How does an antibody grip a site where greasy side chains, exposed backbone and charged groups lie side by side? On this acylphosphatase from Bacillaceae, the site spans loops, helices and strands, each with its own demands for shape and hydrogen bonding. The binder is an antibody Fv, made of heavy-chain and light-chain variable domains.

Target sequence: MKSIHAIVFGVVQGVGFRNFVQKTAEKNHLYGWVRNRKDGTVEIAAEGEKTSIEQFVQTVKTGSAFSHVERVEIEDDADIQHDRQFSIRG

Starting design: VH: QVQLVQSGAEVKKPGSSVKVSCKASGYTITDHAMEWVRQAPGQGLEWMGIIDAFIDMRDYNQRFKGRVTITADESTSTAYMELSSLRSEDTAVYYCARLAEPRTKELDLWGQGTLVTVSS VL: DIVMTQTPLSLSVTPGQPASISCRSSQSLERSDGYTLLHWYLQKPGQSPQLLIYEASNRASGVPDRFSGSGSGTDFTLKISRVEAEDVGVYYCMQSFLSPRTFGQGTKLEIK

The two are predicted to dock like this:
């Protein structure tokens, strides 16, 4: 229904953040993926119900106990490929 | 209403282990990380480690590496801290404490403390 | 590890008079996004620590307005504008910037 592509900046690699994103997405019934980028950011693609996407984004911005999220850049209407799951791609 | 209730005081011999429980009520244990802090008699506070039950992730103060194990059981809303190879200097009150906010990481709720006495 | 240094370690105050406690960290506790990861706790006699001030200057729920926190970078101050008998105990600063979390040595407040 709604889809997004996001880049997450901060202390977000090596701190369990991709697992946090995956579990948060699953709790919100979202499909997509998350991966680490070489520049130290985390890249997210997610699709689902609009309200669920909005809740997911707020939770990602808050971060987890081990991470520190400085900034999230979001693009709406991303073209997303998934197998009806939310996966970690690297 | 929202509270952390810890197991009772223990007397242990050197070389043994202790496992302190911390039952959370009034909130969902996966919504807040849980930290452990100890205080030797007449001394200050010493951070031991943290568990985030939502992501099943832990971190420990390196001075306890290999001796401390922190776990959580979501079904019973209870966190545990186990300290092995006990020594007399491990005599302390052990606290569990709730991490209020993952961004700022202050500890807003503390258990009542569990006295562990290690004596020959 | 970040070393937290409190001064004074002991303080004896006449009721109704102000008190001030200093906390210094071995490195900045300021995040690049503007959060200050310094918190104050009070441990009253025979009790567990309780949160007093978070993020250097915000009073926790139920904390009287005679308590205030200030500071930035590496230097932080807790002030009590008018000390009352119920304020006796040990005050600790804590940094949450790095693992492990570390506390100051504590400042014992007593009433004269």

All structures, and all verdicts on whether binding rises, falls or holds, are computed rather than measured. Numbering runs sequentially along each chain and follows no antibody convention. Each mutant is made from, and compared with, the best design so far, called the reference.

Does M to V at heavy-chain position 57 strengthen binding to the target? No, predicted binding gets much weaker. In CDR-H2, methionine lies against the target's loop residues V15, G16 and F66, whereas valine reaches only F66. The short, branched side chain probably cannot span the two loops.

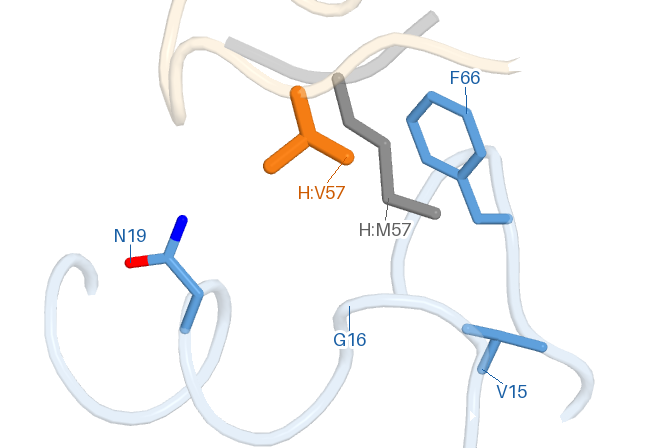
M to V at heavy-chain position 57, with the old side chain in gray, the new one in orange, and target V15, G16, N19 and F66 in blue. These views use one predicted model apiece and draw its polar contacts as dashes; only those that persist from model to model count as bonds in the text.

Does the mutant with R to T at light-chain position 31 bind more tightly than the reference? No, about as tightly, by prediction. This CDR-L1 residue still touches target H68 but gives up its hydrogen bond to it. Light-chain D33 forms one instead, which may compensate.

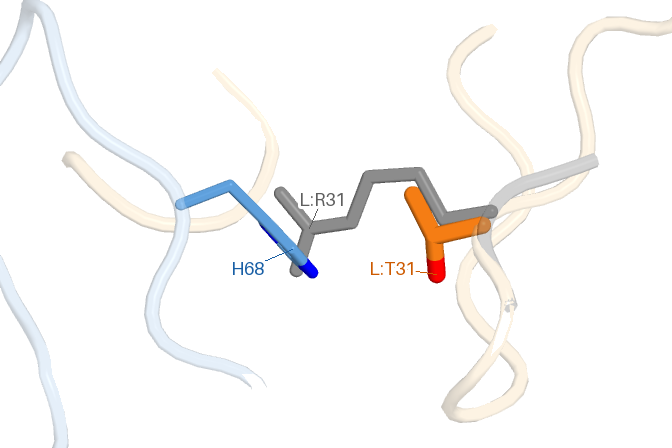
R to T at light-chain position 31, beside target H68.

Would the mutant with F to S at heavy-chain position 54 outcompete the reference? Plausibly not; in the models they look evenly matched. This CDR-H2 position loses its packing against target helix residues F20 and K23, and its backbone hydrogen bond moves from K23 to K27. Neighboring heavy-chain I55 trades target N19 for K23, and heavy-chain M57 leaves target V15. The loop seems able to resettle without the ring.

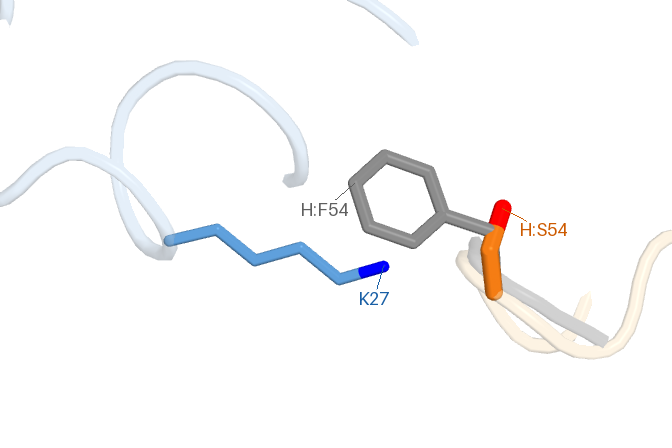
F to S at heavy-chain position 54, near target K27, with the old binder laid onto the new pose.

Any binding penalty from F to W at heavy-chain position 54? Yes, a predicted penalty. Tryptophan keeps the contacts with target F20 and K23 and adds T24, so the contacts do not explain the loss. Touching more of the helix is no guarantee of a better fit.

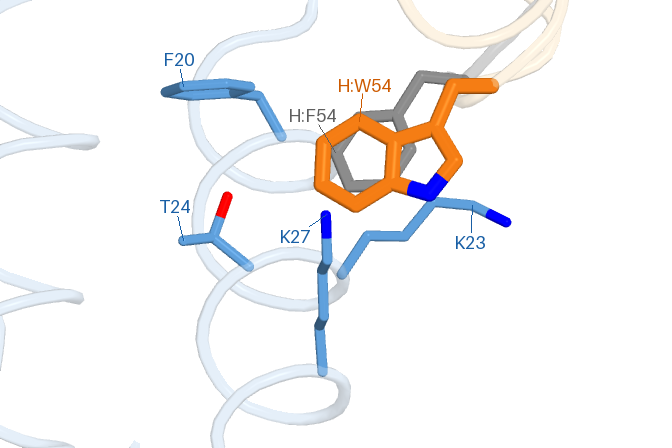
F to W at heavy-chain position 54, with target F20, K23, T24 and K27.

How does R to E at heavy-chain position 103 look for binding? Poor; computed binding deteriorates. This CDR-H3 arginine donates a hydrogen bond to the backbone of target K61, while glutamate, which cannot donate one, simply rests against target T62. Heavy-chain K105 also loses its bond to the backbone of target S67. The lost bonds, the reversed charge or both may be responsible.

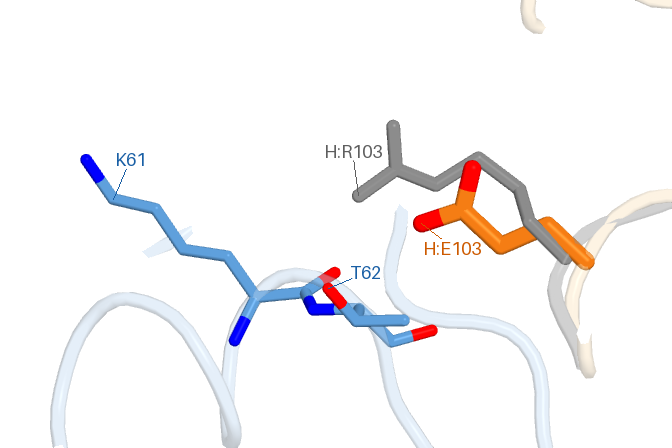
R to E at heavy-chain position 103, with target K61 and T62.

Any binding benefit from M to K at heavy-chain position 57? Yes, a predicted benefit, and this mutant becomes the reference. Lysine loses target G16 but, unlike valine, still spans V15 and F66. The contacts alone do not explain the gain, though a long, unbranched chain with a water-friendly tip may suit this spot.

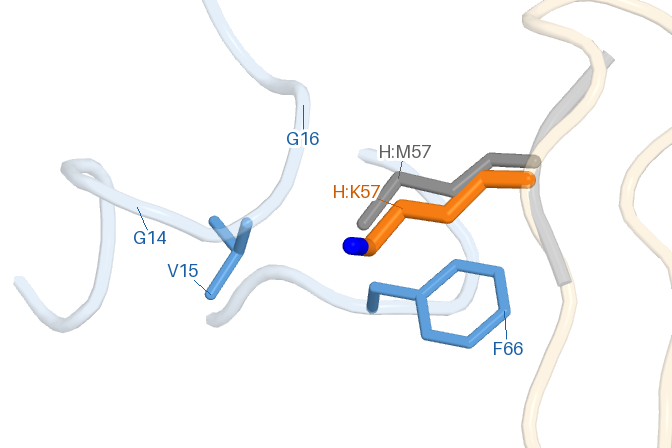
M to K at heavy-chain position 57, with target G14, V15, G16 and F66.

Does D to E at heavy-chain position 52 strengthen binding? Yes, it strengthens predicted binding, and the replacement is carried forward. Aspartate at this CDR-H2 position meets only target F66. Glutamate also lies along S64 and A65 and hydrogen-bonds to the A65 backbone. Since the charge is unchanged, the likely advantage is reach: an extra methylene brings the carboxylate to the target's main chain.

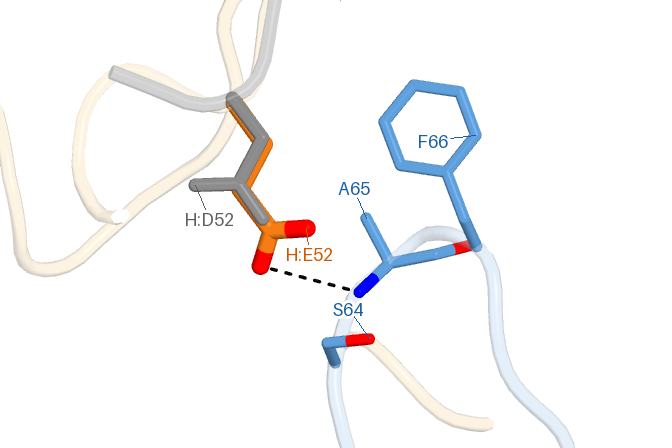
D to E at heavy-chain position 52, with target S64, A65 and F66.

Does the mutant with L to F at light-chain position 37 bind more tightly than the reference? Yes, it is modelled to bind more tightly and becomes the reference. Leucine in CDR-L1 has no lasting contact with the target, while phenylalanine reaches target H68, probably a good partner for a flat ring. Elsewhere, heavy-chain L99 and P102 gain contact with target A65 and G63 respectively, and light-chain D33 bonds to target H68, although heavy-chain I55 loses its backbone bond to target N19.

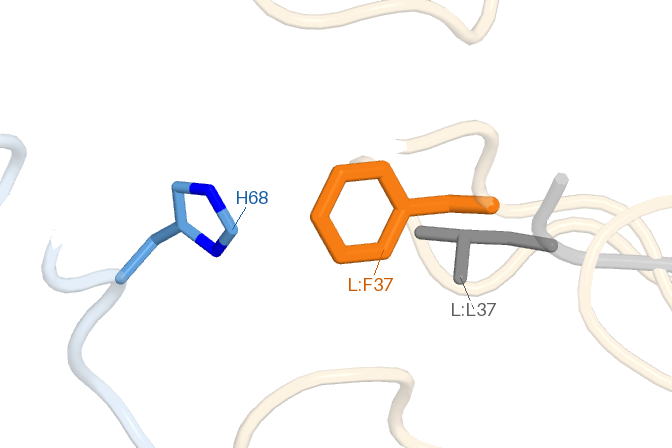
L to F at light-chain position 37, beside target H68.

Would a mutant combining L to M at heavy-chain position 99, E to T at heavy-chain position 101 and D to H at light-chain position 33 outcompete the reference? Yes, it is predicted to, and all three replacements are kept. In CDR-H3, position 99 still meets target A65 and position 101 still only grazes target T62. In CDR-L1, histidine gives up aspartate's hold on target H68, stays against E70, bonds to the E70 backbone and reaches R71.

Meanwhile, target H68 gains a hydrogen bond from light-chain R31 and contact with heavy-chain K105, but loses light-chain Y35. Heavy-chain R103 shifts its bond from target K61 to T62. Wider coverage of the target strand may help, but no single replacement can take the credit.

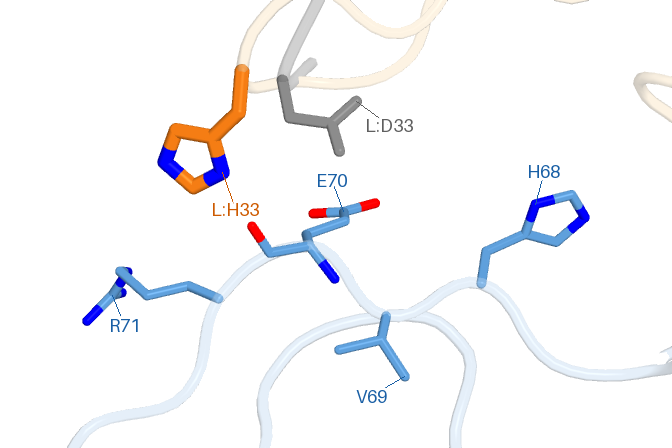
D to H at light-chain position 33, with target H68, V69, E70 and R71.

Any binding penalty from R to Y at heavy-chain position 103, K to Y at heavy-chain position 105 and R to L at light-chain position 101 together? Yes, a large predicted penalty. Heavy-chain Y103 leaves target T62 for V11, S67, H68 and a backbone bond with A65. Heavy-chain Y105 touches target F66 but lacks lysine's bonds to the A65 and S67 backbone. In CDR-L3, leucine loses a faint contact with target A65, and the salt bridge between heavy-chain D31 and target K27 also disappears. New packing seems a poor substitute for these polar links, though the replacements cannot be judged separately.

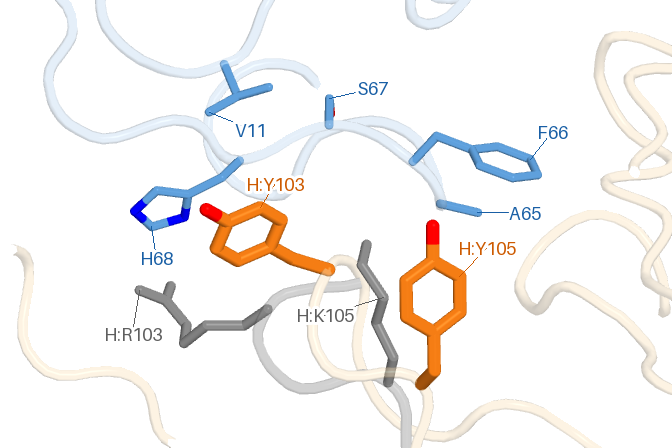
R to Y at heavy-chain position 103 and K to Y at 105, with target V11 and A65 to H68, and the old binder laid onto the new pose.

How does Y to M at light-chain position 35 look for binding? Unremarkable, with predicted binding about unchanged. The CDR-L1 tyrosine only brushes target V69, whereas methionine settles against H68. That gain may be offset as heavy-chain R103 loses its bond to target T62 and light-chain H33 leaves target R71.

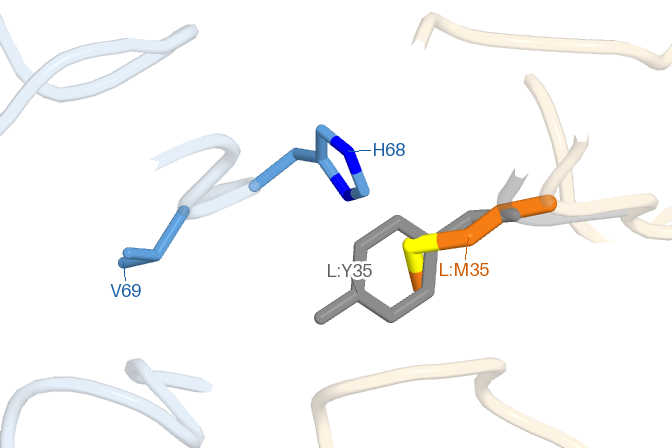
Y to M at light-chain position 35, with target H68 and V69.

Any binding benefit from R to T at heavy-chain position 103? No benefit is predicted, and no harm. Threonine hardly reaches target T62 and loses arginine's hydrogen bond to it, so that bond appears dispensable. Although the reference has changed since glutamate was tried here, this suggests that its penalty involved the negative charge or the disturbance of heavy-chain K105.

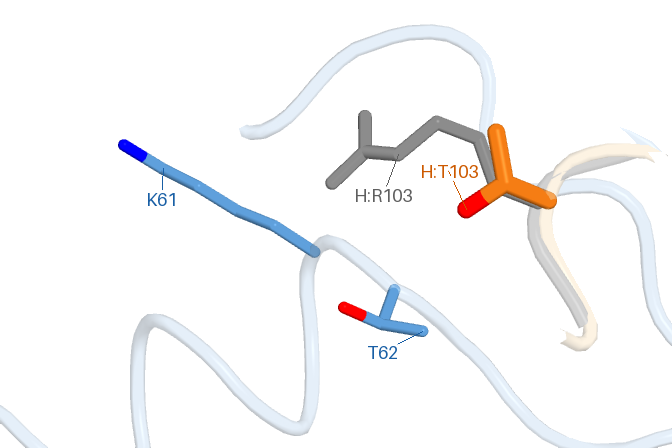
R to T at heavy-chain position 103, with target K61 and T62.

Does F to Y at light-chain position 37 strengthen binding? No, computed binding stays about the same. The ring remains against target H68 and adds a hydrogen bond to it. However, heavy-chain R103 loses its bond to target T62, and light-chain H33 loses its bond to target E70 and its contact with R71. Gains and losses may cancel.

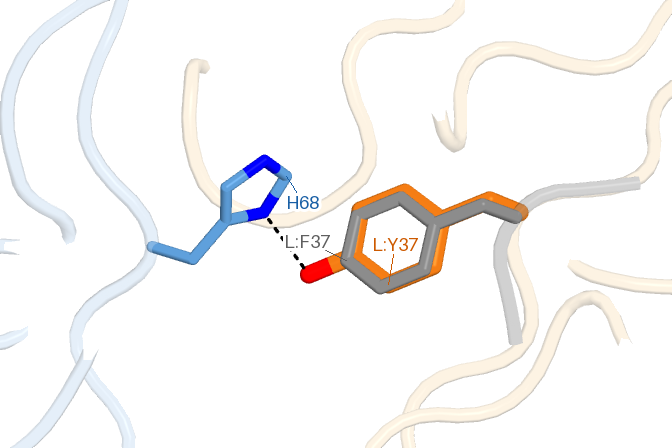
F to Y at light-chain position 37, beside target H68.

Does the heavy-chain mutant with K to R at position 57, D to N at position 59 and T to P at position 101 bind more tightly than the reference? No, far less tightly, by prediction. Arginine keeps target V15 but leaves F66 for G16 and a bond to the G14 backbone. Asparagine still touches target F66, and proline makes no stable contact. Despite new contacts elsewhere, heavy-chain E52 loses its packing with target S64 and F66, and heavy-chain F54 loses its backbone bond to target K23. A displaced CDR-H2 or a stiffened CDR-H3 could be at fault, but this combination cannot tell us which.

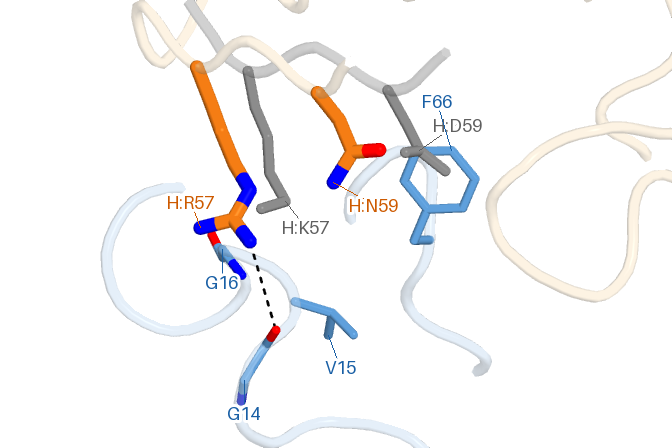
K to R at heavy-chain position 57 and D to N at 59, with target G14, V15, G16 and F66.

Would the mutant with S to N at light-chain position 32 outcompete the reference? Plausibly not; they are predicted to be evenly matched. Both small polar side chains hydrogen-bond from CDR-L1 to target E70, so either seems adequate. Light-chain H33 loses its hold on the target's E70 backbone and on R71 without evident cost.

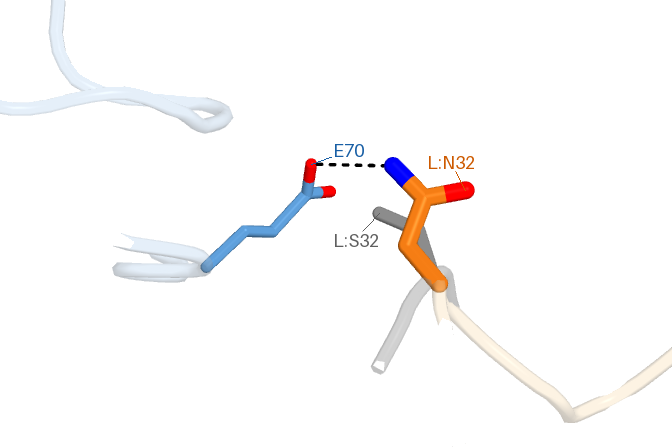
S to N at light-chain position 32, beside target E70.

Any binding penalty from E to S at heavy-chain position 52? Yes, a computed penalty. Serine keeps target F66 but loses S64, A65 and the backbone hydrogen bond, much like the earlier aspartate. Heavy-chain I55 gains contact with target F66, and light-chain H33 again loosens from the strand. Both shorter residues fare worse than glutamate, which supports the idea that reach matters here.

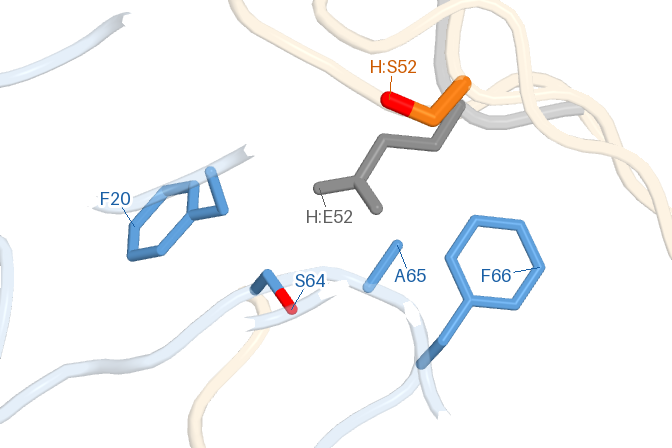
E to S at heavy-chain position 52, with target F20, S64, A65 and F66.

How does the combination of E to Y at heavy-chain position 52, P to S at heavy-chain position 102 and R to T at light-chain position 31 look for binding? Very poor; predicted binding deteriorates sharply. The mutant cannot be placed reliably on the target, so its contacts are unknown. In the reference, the glutamate covers target S64 to F66, the proline T62 to S64, and the arginine H68. The light-chain replacement was neutral alone in the starting design, which casts suspicion on the heavy-chain pair without singling out either.

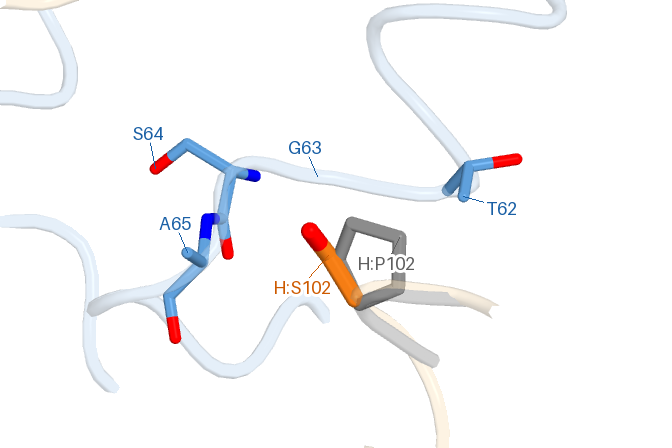
P to S at heavy-chain position 102, with target T62, G63, S64 and A65, and the mutant laid onto the earlier design's pose.

The best design of the series carries heavy-chain E52, K57, M99 and T101 with light-chain H33 and F37. It is predicted to bind far better than the start, and its interface is modelled with confidence.

Final design: VH: QVQLVQSGAEVKKPGSSVKVSCKASGYTITDHAMEWVRQAPGQGLEWMGIIEAFIDKRDYNQRFKGRVTITADESTSTAYMELSSLRSEDTAVYYCARMATPRTKELDLWGQGTLVTVSS VL: DIVMTQTPLSLSVTPGQPASISCRSSQSLERSHGYTFLHWYLQKPGQSPQLLIYEASNRASGVPDRFSGSGSGTDFTLKISRVEAEDVGVYYCMQSFLSPRTFGQGTKLEIK

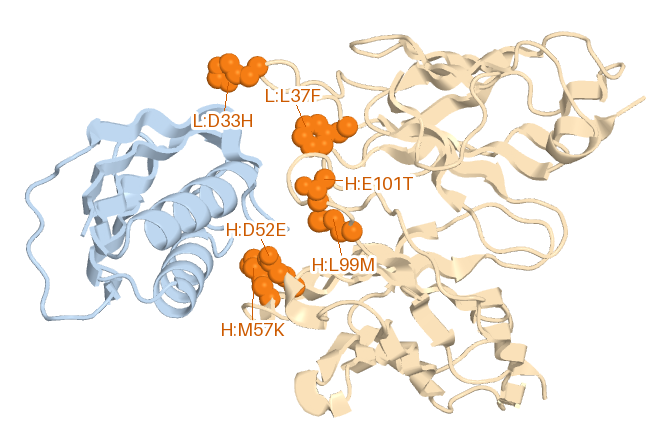
The whole final complex, with the target in pale blue, the binder in pale orange, and side chains that differ from the start as orange spheres.

What, then, does this target want? The predictions favor a binder that surrounds the target loop from G63 to S67 and hydrogen-bonds to its backbone. Heavy-chain I50, E52, K57 and D59 enclose target F66, while heavy-chain M99, P102 and K105 supply packing and backbone bonds along the rest of the loop. Heavy-chain position 52 does best with the reach of glutamate, and position 57 with a lysine spanning target V15 and F66. On the adjoining strand, the predictions favor an aromatic ring at light-chain position 37 against target H68, and accept serine or asparagine at light-chain position 32 beside target E70.

There is latitude at light-chain positions 31 and 35, and for small polar residues at heavy-chain positions 54 and 103. In the heavy chain, the predictions disfavor short side chains at 52 and 57, tryptophan at 54 and glutamate at 103. They also warn against combined replacements that disturb heavy-chain E52, P102 or K105, even when new contacts appear elsewhere.